User: The target is a Crp/Fnr family transcriptional regulator from Persicobacter: MTDVIRELIPENILRENGAQLVEGARGMEIFSEGEAPVFYYQVESGAVKMAHFAEDGREFVQGVFHKGESFGEPAIFGDFPYPSGAFMLEKGRLWKLPSEKLMALLEKRPDLHFKFTRNLSHRLRYKAIMQSENVGAAPQRILRLIEYSMEQAREKKPFLVPLTRQQIADLTGLRVETVIRTIKKLEQKGDLEIADKKVWLK

The starting nanobody, numbered sequentially along its chain, is: QVQLVESGGALVQPGGSLRLSCAASGFTSSNYSYRWYRQAPGKEREWVAGMNSKGNYKSYEDSVKGRFTISRDDARNTVYLQMNSLKPEDTAVYYCNVTGKTEYWGQGTQVTVSS

The predicted pose of the binder on its target:
């Protein structure tokens, strides 16, 4: 099985620059909305969700992050408080690096800095597409998310979708029941393949 | 200087209840995320429950979900852990933890669940 996740900062470089590997339990909050962004985080294992909670308890998911992906770093680069909280979706481990050490590393390694620039640019493009009046139906939302995920992983077809049905639901604003039905429909049309409970973009 | 003082640990029978308190000084509780950890004899310290700085997200380790409730009293600058339906495996030293720019820990309070 090929690992489809590419790390933003190689783990040996994180370790050499003083990053700590910390454990997170399922449901554990990593940082709060409004907190100062004093640490860089990169997923080593498990999954992380960034979300904002309304006063009535409604959840607004901003993103889901897997092995090799980072989260919260726009607040470091932009020098503003975290716009949402971050939470462990699964038990896992995170690289944790003081933000000042991240900035020092990126000054020495502009090639790594460009990885973040590219990543943020693709995220901006994805958000612009998802706000388009041309994206409304469930099949289109799901396919756009999957294409974005493939671009972020720098993978080509056939691409293993690294998201559960519930994660797809959260990120597309669809109910999980709709996602399940729509994925089956897309498989019947030949756009996706379900093998061993996993979804592939063909 | 930030200080955290836990209290409320006691010996209780299985099925009993306790409320732990974490009195904070040197900051307001609304500015920080609070966590409860516990450490049983011979085991690693484990996360039990947490609450974000706004108090609108609360989370619990799977084995305590539905039995434990984290809360706070901003007027008293105190965070609580209400523990119901206690089991022998809940026996541990319970620690209050605050995280942000720097991490702070209390001294711990002993909870013993025994018949």
């Amino acid at each position: 099985m090929t690992d489809v996740i590419r790390e933003l900062i190689p783990e040996n470089i994180l370790r050499e620059n003083g990053a700590q590997l910390v454990e997170g339990a399922r449901g554990m909050e990593i940082f709060s909305e409004g907190e100062a962004p004093v640490f860089y985080y990169q997923v080593e294992s498990g999954a992380v969700k960034m979300a904002h909670f309304a006063e009535d308890g409604r959840e607004f998911v901003q993103g889901v992050f897997h092995k090799g992906e980072s989260f919260g770093e726009p607040a470091i680069f932009g020098d503003f408080p975290y716009p949402s909280g971050a939470f462990m979706l699964e038990k896992g481990r995170l690289w944790k690096l003081p933000s000042e050490k991240l900035m020092a590393l990126l000054e020495k390694r502009p090639d790594l800095h460009f990885k973040f620039t590219r990543n943020l640019s693709h995220r901006l493009r994805y958000k612009a597409i998802m706000q388009s009046e041309n994206v409304g139906a469930a099949p289109q939302r799901i396919l756009r998310l999957i294409e974005y995920s493939m671009e972020q992983a720098r993978e080509k077809k056939p691409f293993l979708v690294p998201l559960t049905r519930q994660q797809i639901a959260d990120l597309t604003g669809l109910r999980v029941e709709t996602v399940i039905r729509t994925i089956k429909k897309l498989e019947q049309k030949g756009d996706l393949e379900i093998a061993d409970k996993k979804v592939w973009l063909k | 200087q930030v200080q955290l003082v836990e209290s409320g640990g006691a010996l209780v029978q299985p099925g009993g209840s306790l409320r732990l308190s974490c009195a904070a000084s040197g900051f307001t509780s609304s500015n920080y995320s609070y966590r409860w950890y516990r450490q049983a004899p011979g085991k690693e310290r484990e996360w039990v429950a947490g609450m974000n700085s706004k108090g609108n997200y609360k989370s619990y380790e799977d084995s305590v979900k539905g039995r434990f409730t984290i809360s706070r009293d901003d007027a008293r600058n105190t965070v609580y852990l209400q523990m119901n339906s206690l089991k022998p495996e809940d026996t541990a030293v319970y620690y209050c933890n605050v995280t942000g720019k720097t991490e702070y820990w209390g001294q711990g309070t002993q909870v013993t669940v025994s018949s």

Reply: Nothing here is measured; all structures and outcomes are computed predictions.

User: The binder's Arg35, in CDR1, rests on target Met28 and hydrogen-bonds to the backbone of target Glu29. Is a candidate with glycine in place of Arg35 a predicted improvement?

Reply: No, it's a predicted step backward. Glycine makes no lasting target contact, probably because it has no side chain to reach across.

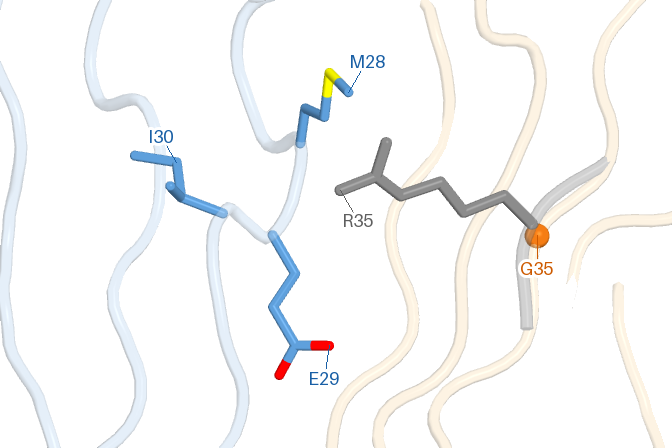
Glycine (new, orange) in place of Arg35 (old, gray), with target Met28, Glu29 and Ile30 in blue. These views use one predicted model apiece and draw its polar contacts as dashes; the discussion ignores those that don't recur across predictions.

User: The binder's Ser59 touches target Gly27 and hydrogen-bonds to its backbone. Gain, loss or no change from arginine in place of Ser59, plus histidine in place of Arg35?

Reply: A large predicted loss. No reliable binding arrangement emerges, so contacts cannot explain it, and neither edit can be blamed alone.

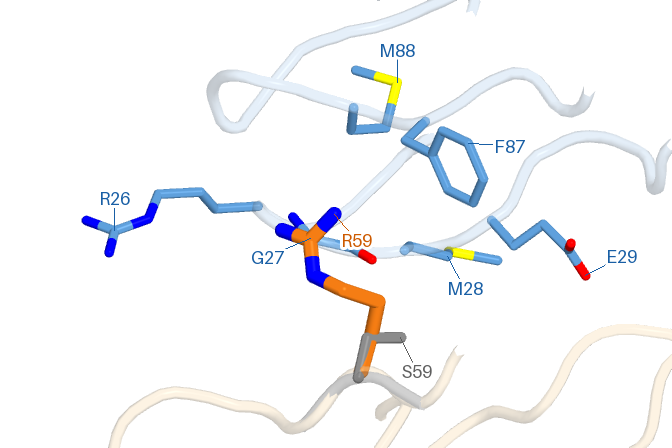
Arginine in place of Ser59, overlaid on the earlier pose near target Arg26, Gly27 and Phe87.

User: The binder's Tyr57, in CDR2, lies against target Phe53 and Phe87 and hydrogen-bonds to the target's Gly27 backbone. Does proline in its place make the binder stickier?

Reply: No, it's predicted to be far less sticky, with no convincing placement. Proline lacks the aromatic ring and hydroxyl, and may also distort the backbone.

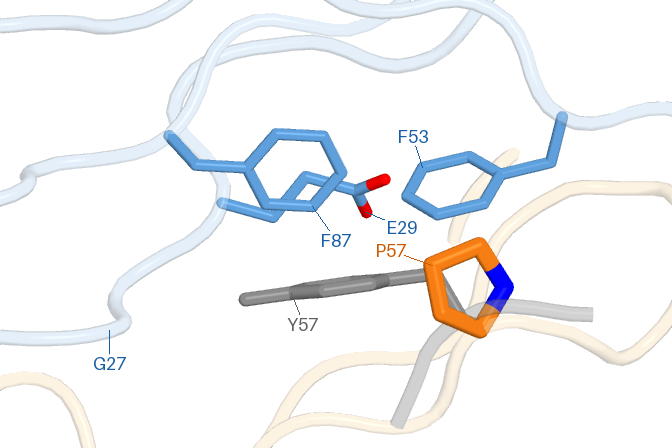
Proline in place of Tyr57, with target Gly27, Phe53 and Phe87.

User: The binder's Met51 grazes target Glu29, and its Thr99 grazes target Glu35. Are arginine in place of Met51 and isoleucine in place of Thr99 likely to strengthen binding?

Reply: Yes, likely, and this candidate becomes the template for further edits. Arg51 still only grazes Glu29, while Ile99 settles against target Phe39. The target's Glu35 gains a salt bridge to binder Arg35 and a hydrogen bond to binder Ser33, though binder Lys54 loses its bridge to target Glu33. Hydrophobic packing by isoleucine may help, but the edits' effects cannot be separated.

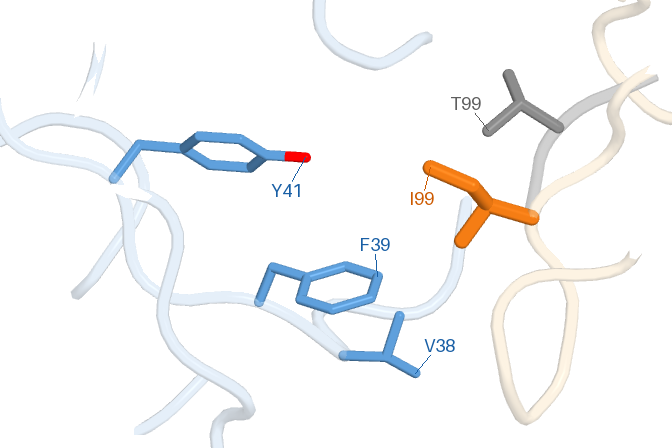
Isoleucine in place of Thr99, with target Val38, Phe39 and Tyr41.

User: The template's Arg35 now pairs with target Glu35 and hydrogen-bonds to the target's Ile30 backbone. What's valine in its place likely to do to binding?

Reply: Likely diminish it greatly. The binder finds no dependable position, plausibly because short, uncharged valine cannot supply those interactions.

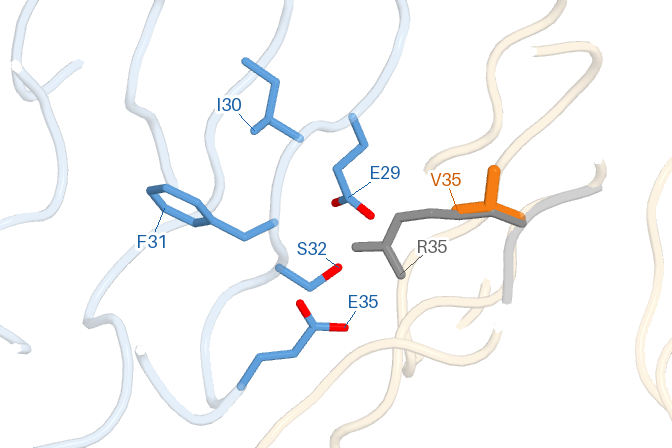
Valine in place of Arg35, overlaid on the earlier pose near target Ile30 and Glu35.

User: The binder's Asn56 only brushes target Phe53. Would you expect methionine in its place to help engagement?

Reply: No, it should hinder engagement. Methionine reaches target Glu55, but binder Ser33 loses its bond to target Glu35, and binder Ile99 leaves target Phe39. The new contact seems to cost more useful ones.

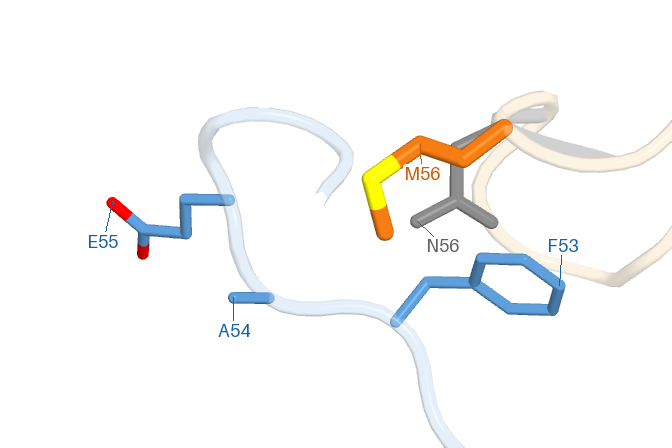
Methionine in place of Asn56, with target Phe53, Ala54 and Glu55.

User: The binder's Ser53, in CDR2, lightly touches target Ser32 and Glu33. Is arginine in its place an improvement over the template?

Reply: Yes, a predicted improvement, and it becomes the template. Arg53 hydrogen-bonds through its backbone to target Ser32, bonds to the target's Glu33 backbone, and lies along target Gly34 and Glu35. Binder Ser33 loses its bond to Ser32, but the closer fit to this acidic loop apparently outweighs that.

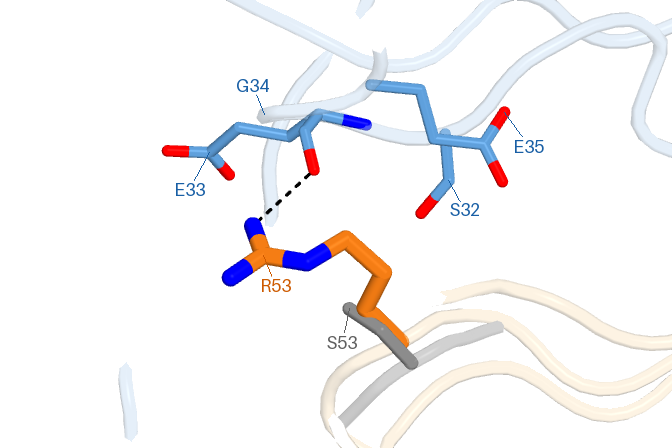
Arginine in place of Ser53, with target Ser32 through Glu35.

User: The binder's Gly100 skims target Ala36 and Val38. Gain, loss or no change from leucine in place of Gly100, plus tyrosine in place of Arg53?

Reply: A predicted loss. Leu100 skims the same residues, and Tyr53 hardly meets target Ser32 and Glu33. Losing arginine's hold on the loop is a plausible cause, though leucine may contribute.

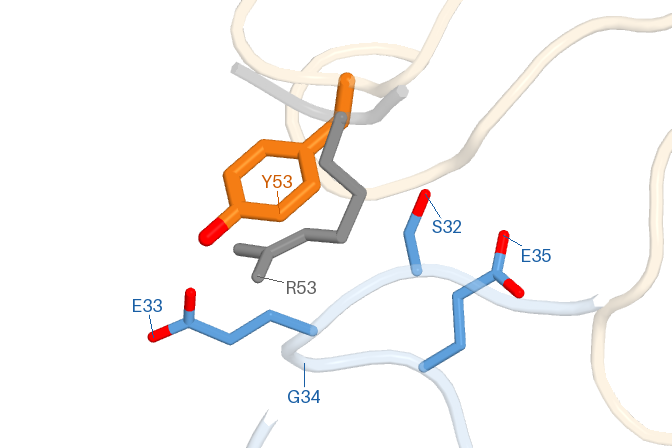
Tyrosine in place of Arg53, with target Ser32 through Glu35.

User: Does threonine in place of Arg53, against that same loop, make the binder stickier?

Reply: No, it's predicted to be about equally sticky, so arginine stays. Threonine keeps the bond to the target's Glu33 backbone and sits against target Ser32 and Glu35. This suggests that fit matters more here than positive charge.

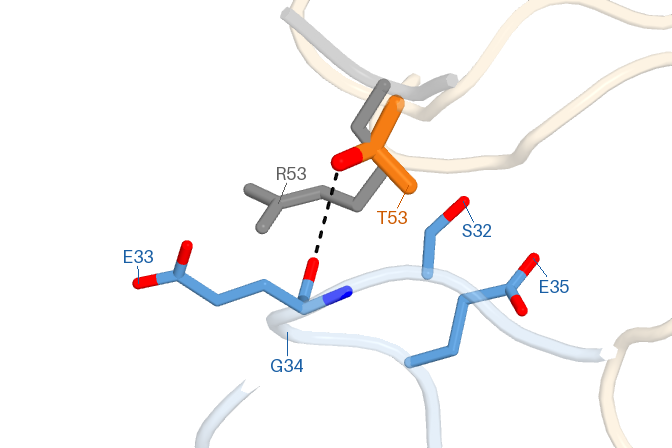
Threonine in place of Arg53, with target Ser32 through Glu35.

User: Is isoleucine in place of Arg35, the partner of target Ile30 and Glu35, likely to strengthen binding?

Reply: No, it probably weakens it greatly. Isoleucine makes no stable contact, and the binder shifts, its Ser33 trading target Glu35 for Glu29 and Ser32. Arginine seems to anchor the binder's position.

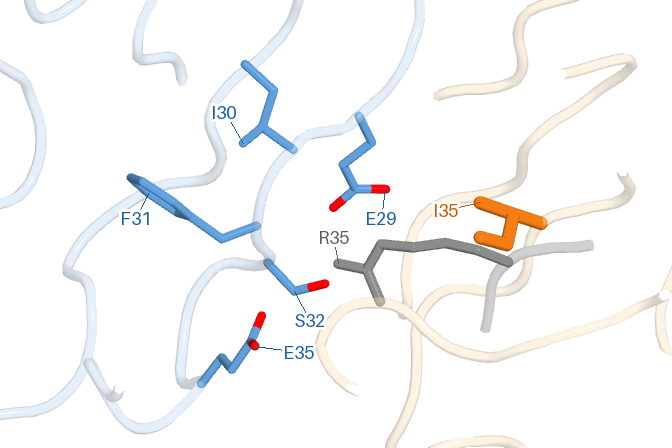
Isoleucine in place of Arg35, with target Ile30, Ser32 and Glu35.

User: The binder's Glu103, in CDR3, touches target Phe39 and forms a salt bridge with target Lys96. Would you expect aspartate in place of both Glu103 and Arg35 to help?

Reply: No, it should severely hinder engagement. Asp35 only grazes target Met28, and Asp103 has no lasting contact. Reversing the charge near target Glu35 and shortening the reach to Lys96 could both hurt.

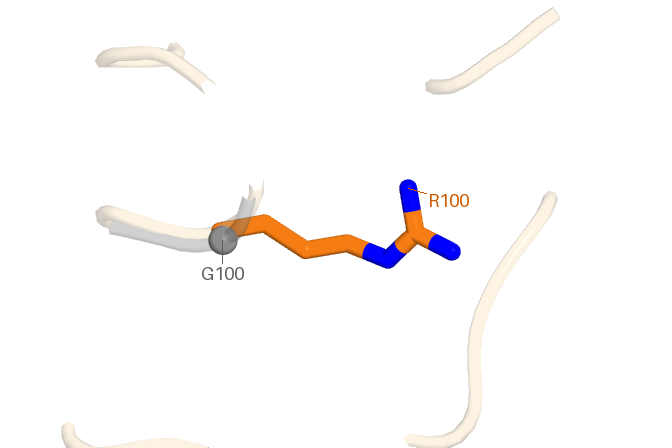
Arginine in place of Gly100, with no target residue close enough to be drawn.

User: Is the candidate with asparagine in place of Arg53 and alanine in place of Tyr57 an improvement?

Reply: One separate candidate belongs just before the double aspartate: arginine in place of Gly100, which skims target Ala36 and Val38. It likely does nothing to binding, so glycine stays. Arg100 merely brushes Val38, apparently finding no partner for its charge. The double aspartate that follows is not kept either.

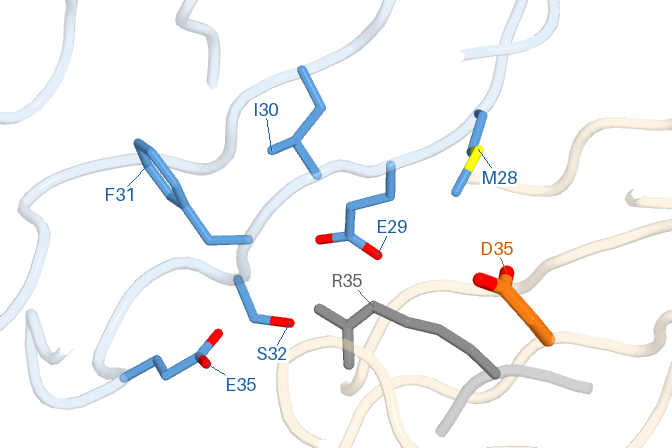
Aspartate in place of Arg35, with target Met28, Ile30 and Glu35.

User: The binder's Arg53 holds the acidic loop, and its Tyr57 contacts target Gly27, Glu29, Phe53 and Phe87. How does the asparagine and alanine candidate compare with the template?

Reply: It's a large predicted step backward. Asn53 keeps only the bond to the target's Glu33 backbone, and Ala57 touches only target Phe53. Lost aromatic packing may matter, but neither edit is isolated.

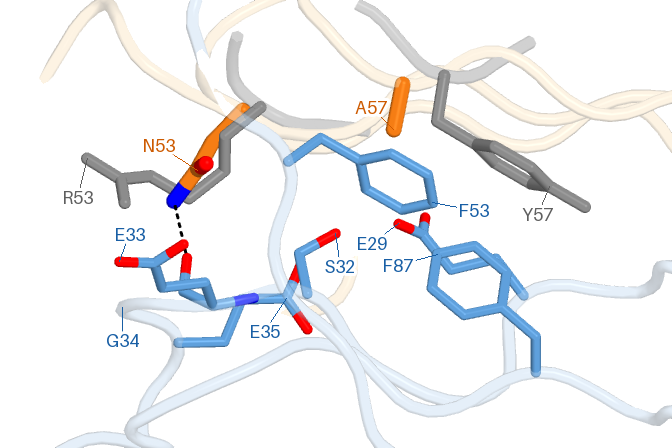
Asparagine in place of Arg53 and alanine in place of Tyr57, with target Glu33, Phe53 and Phe87.

User: The binder's Ser33, in CDR1, hydrogen-bonds to target Glu35 through both backbone and side chain. Gain, loss or no change from histidine in its place?

Reply: A predicted loss. Histidine gives up those bonds and leans on target Glu29 and Ser32. Its ring may be too bulky here.

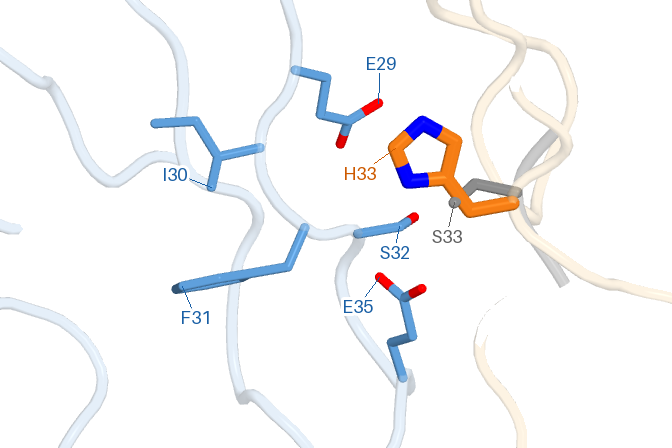
Histidine in place of Ser33, with target Glu29, Ser32 and Glu35.

User: Does alanine in place of that same Ser33 make the binder stickier?

Reply: Yes, it's predicted to be stickier, and it becomes the template. Ala33 only brushes target Ser32 and Glu35, and binder Arg35 loses its bond to the target's Ile30 backbone. The contacts don't explain the gain.

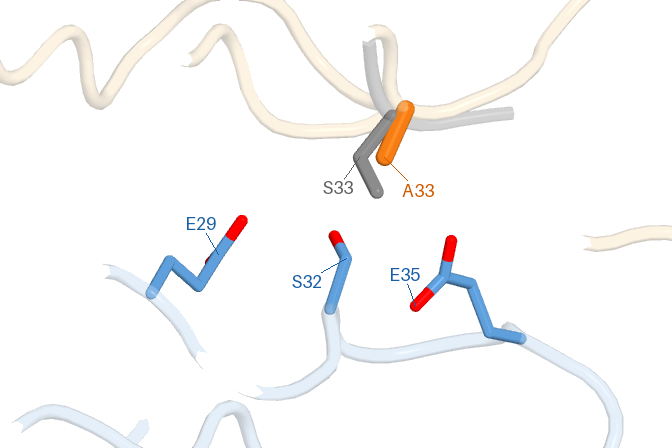
Alanine in place of Ser33, with target Glu29, Ser32 and Glu35.

User: Given those light contacts, is proline in place of Ala33 likely to strengthen binding?

Reply: No, it probably weakens it greatly. Proline presses on target Ser32 and Glu35. Binder Arg35 regains its bond to target Ile30, but binder Arg53 loses its hold on target Ser32, Glu33 and Gly34. The rigid ring may disturb the neighboring fit.

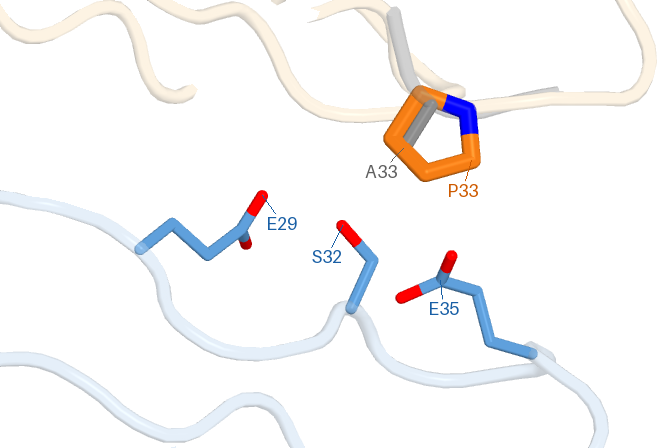
Proline in place of Ala33, with target Glu29, Ser32 and Glu35.

User: Which design comes out best, and what does this target want?

Reply: The best has alanine in place of Ser33, arginine in place of both Met51 and Ser53, and isoleucine in place of Thr99. It is predicted to bind far better than the start, with a confidently modelled interface.

Its sequence is: QVQLVESGGALVQPGGSLRLSCAASGFTSSNYAYRWYRQAPGKEREWVAGRNRKGNYKSYEDSVKGRFTISRDDARNTVYLQMNSLKPEDTAVYYCNVIGKTEYWGQGTQVTVSS

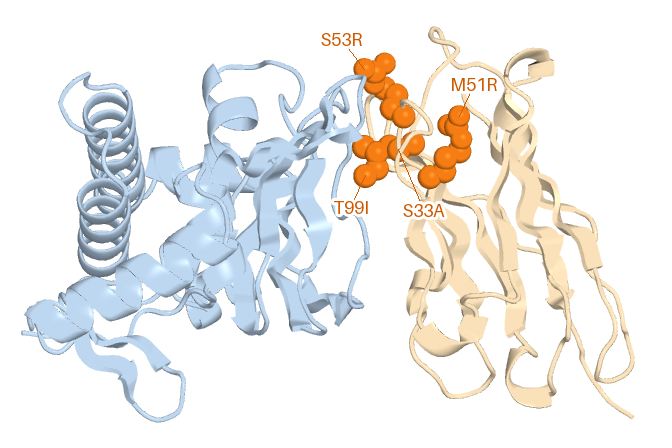
The final complex, with the target pale blue, the binder pale orange and the changed side chains as orange spheres.

The predictions favor a long, positive arginine at binder position 35, paired with target Glu35, and an aromatic Tyr57 against target Phe53 and Phe87. At binder position 53, either arginine or threonine suits the target's loop from Ser32 to Glu35. Position 33 does best with small, nonpolar alanine.

The favored design also sets hydrophobic Ile99 against target Val38 and Phe39, and Trp47 against target Ala25 and Met28. Its Glu103 and Lys54 pair with target Lys96 and Glu33 respectively, and its Ser59 bonds to the target's Gly27 backbone.

On the binder, the predictions argue against replacing Arg35 or Tyr57, and against methionine at position 56 and histidine or proline at position 33.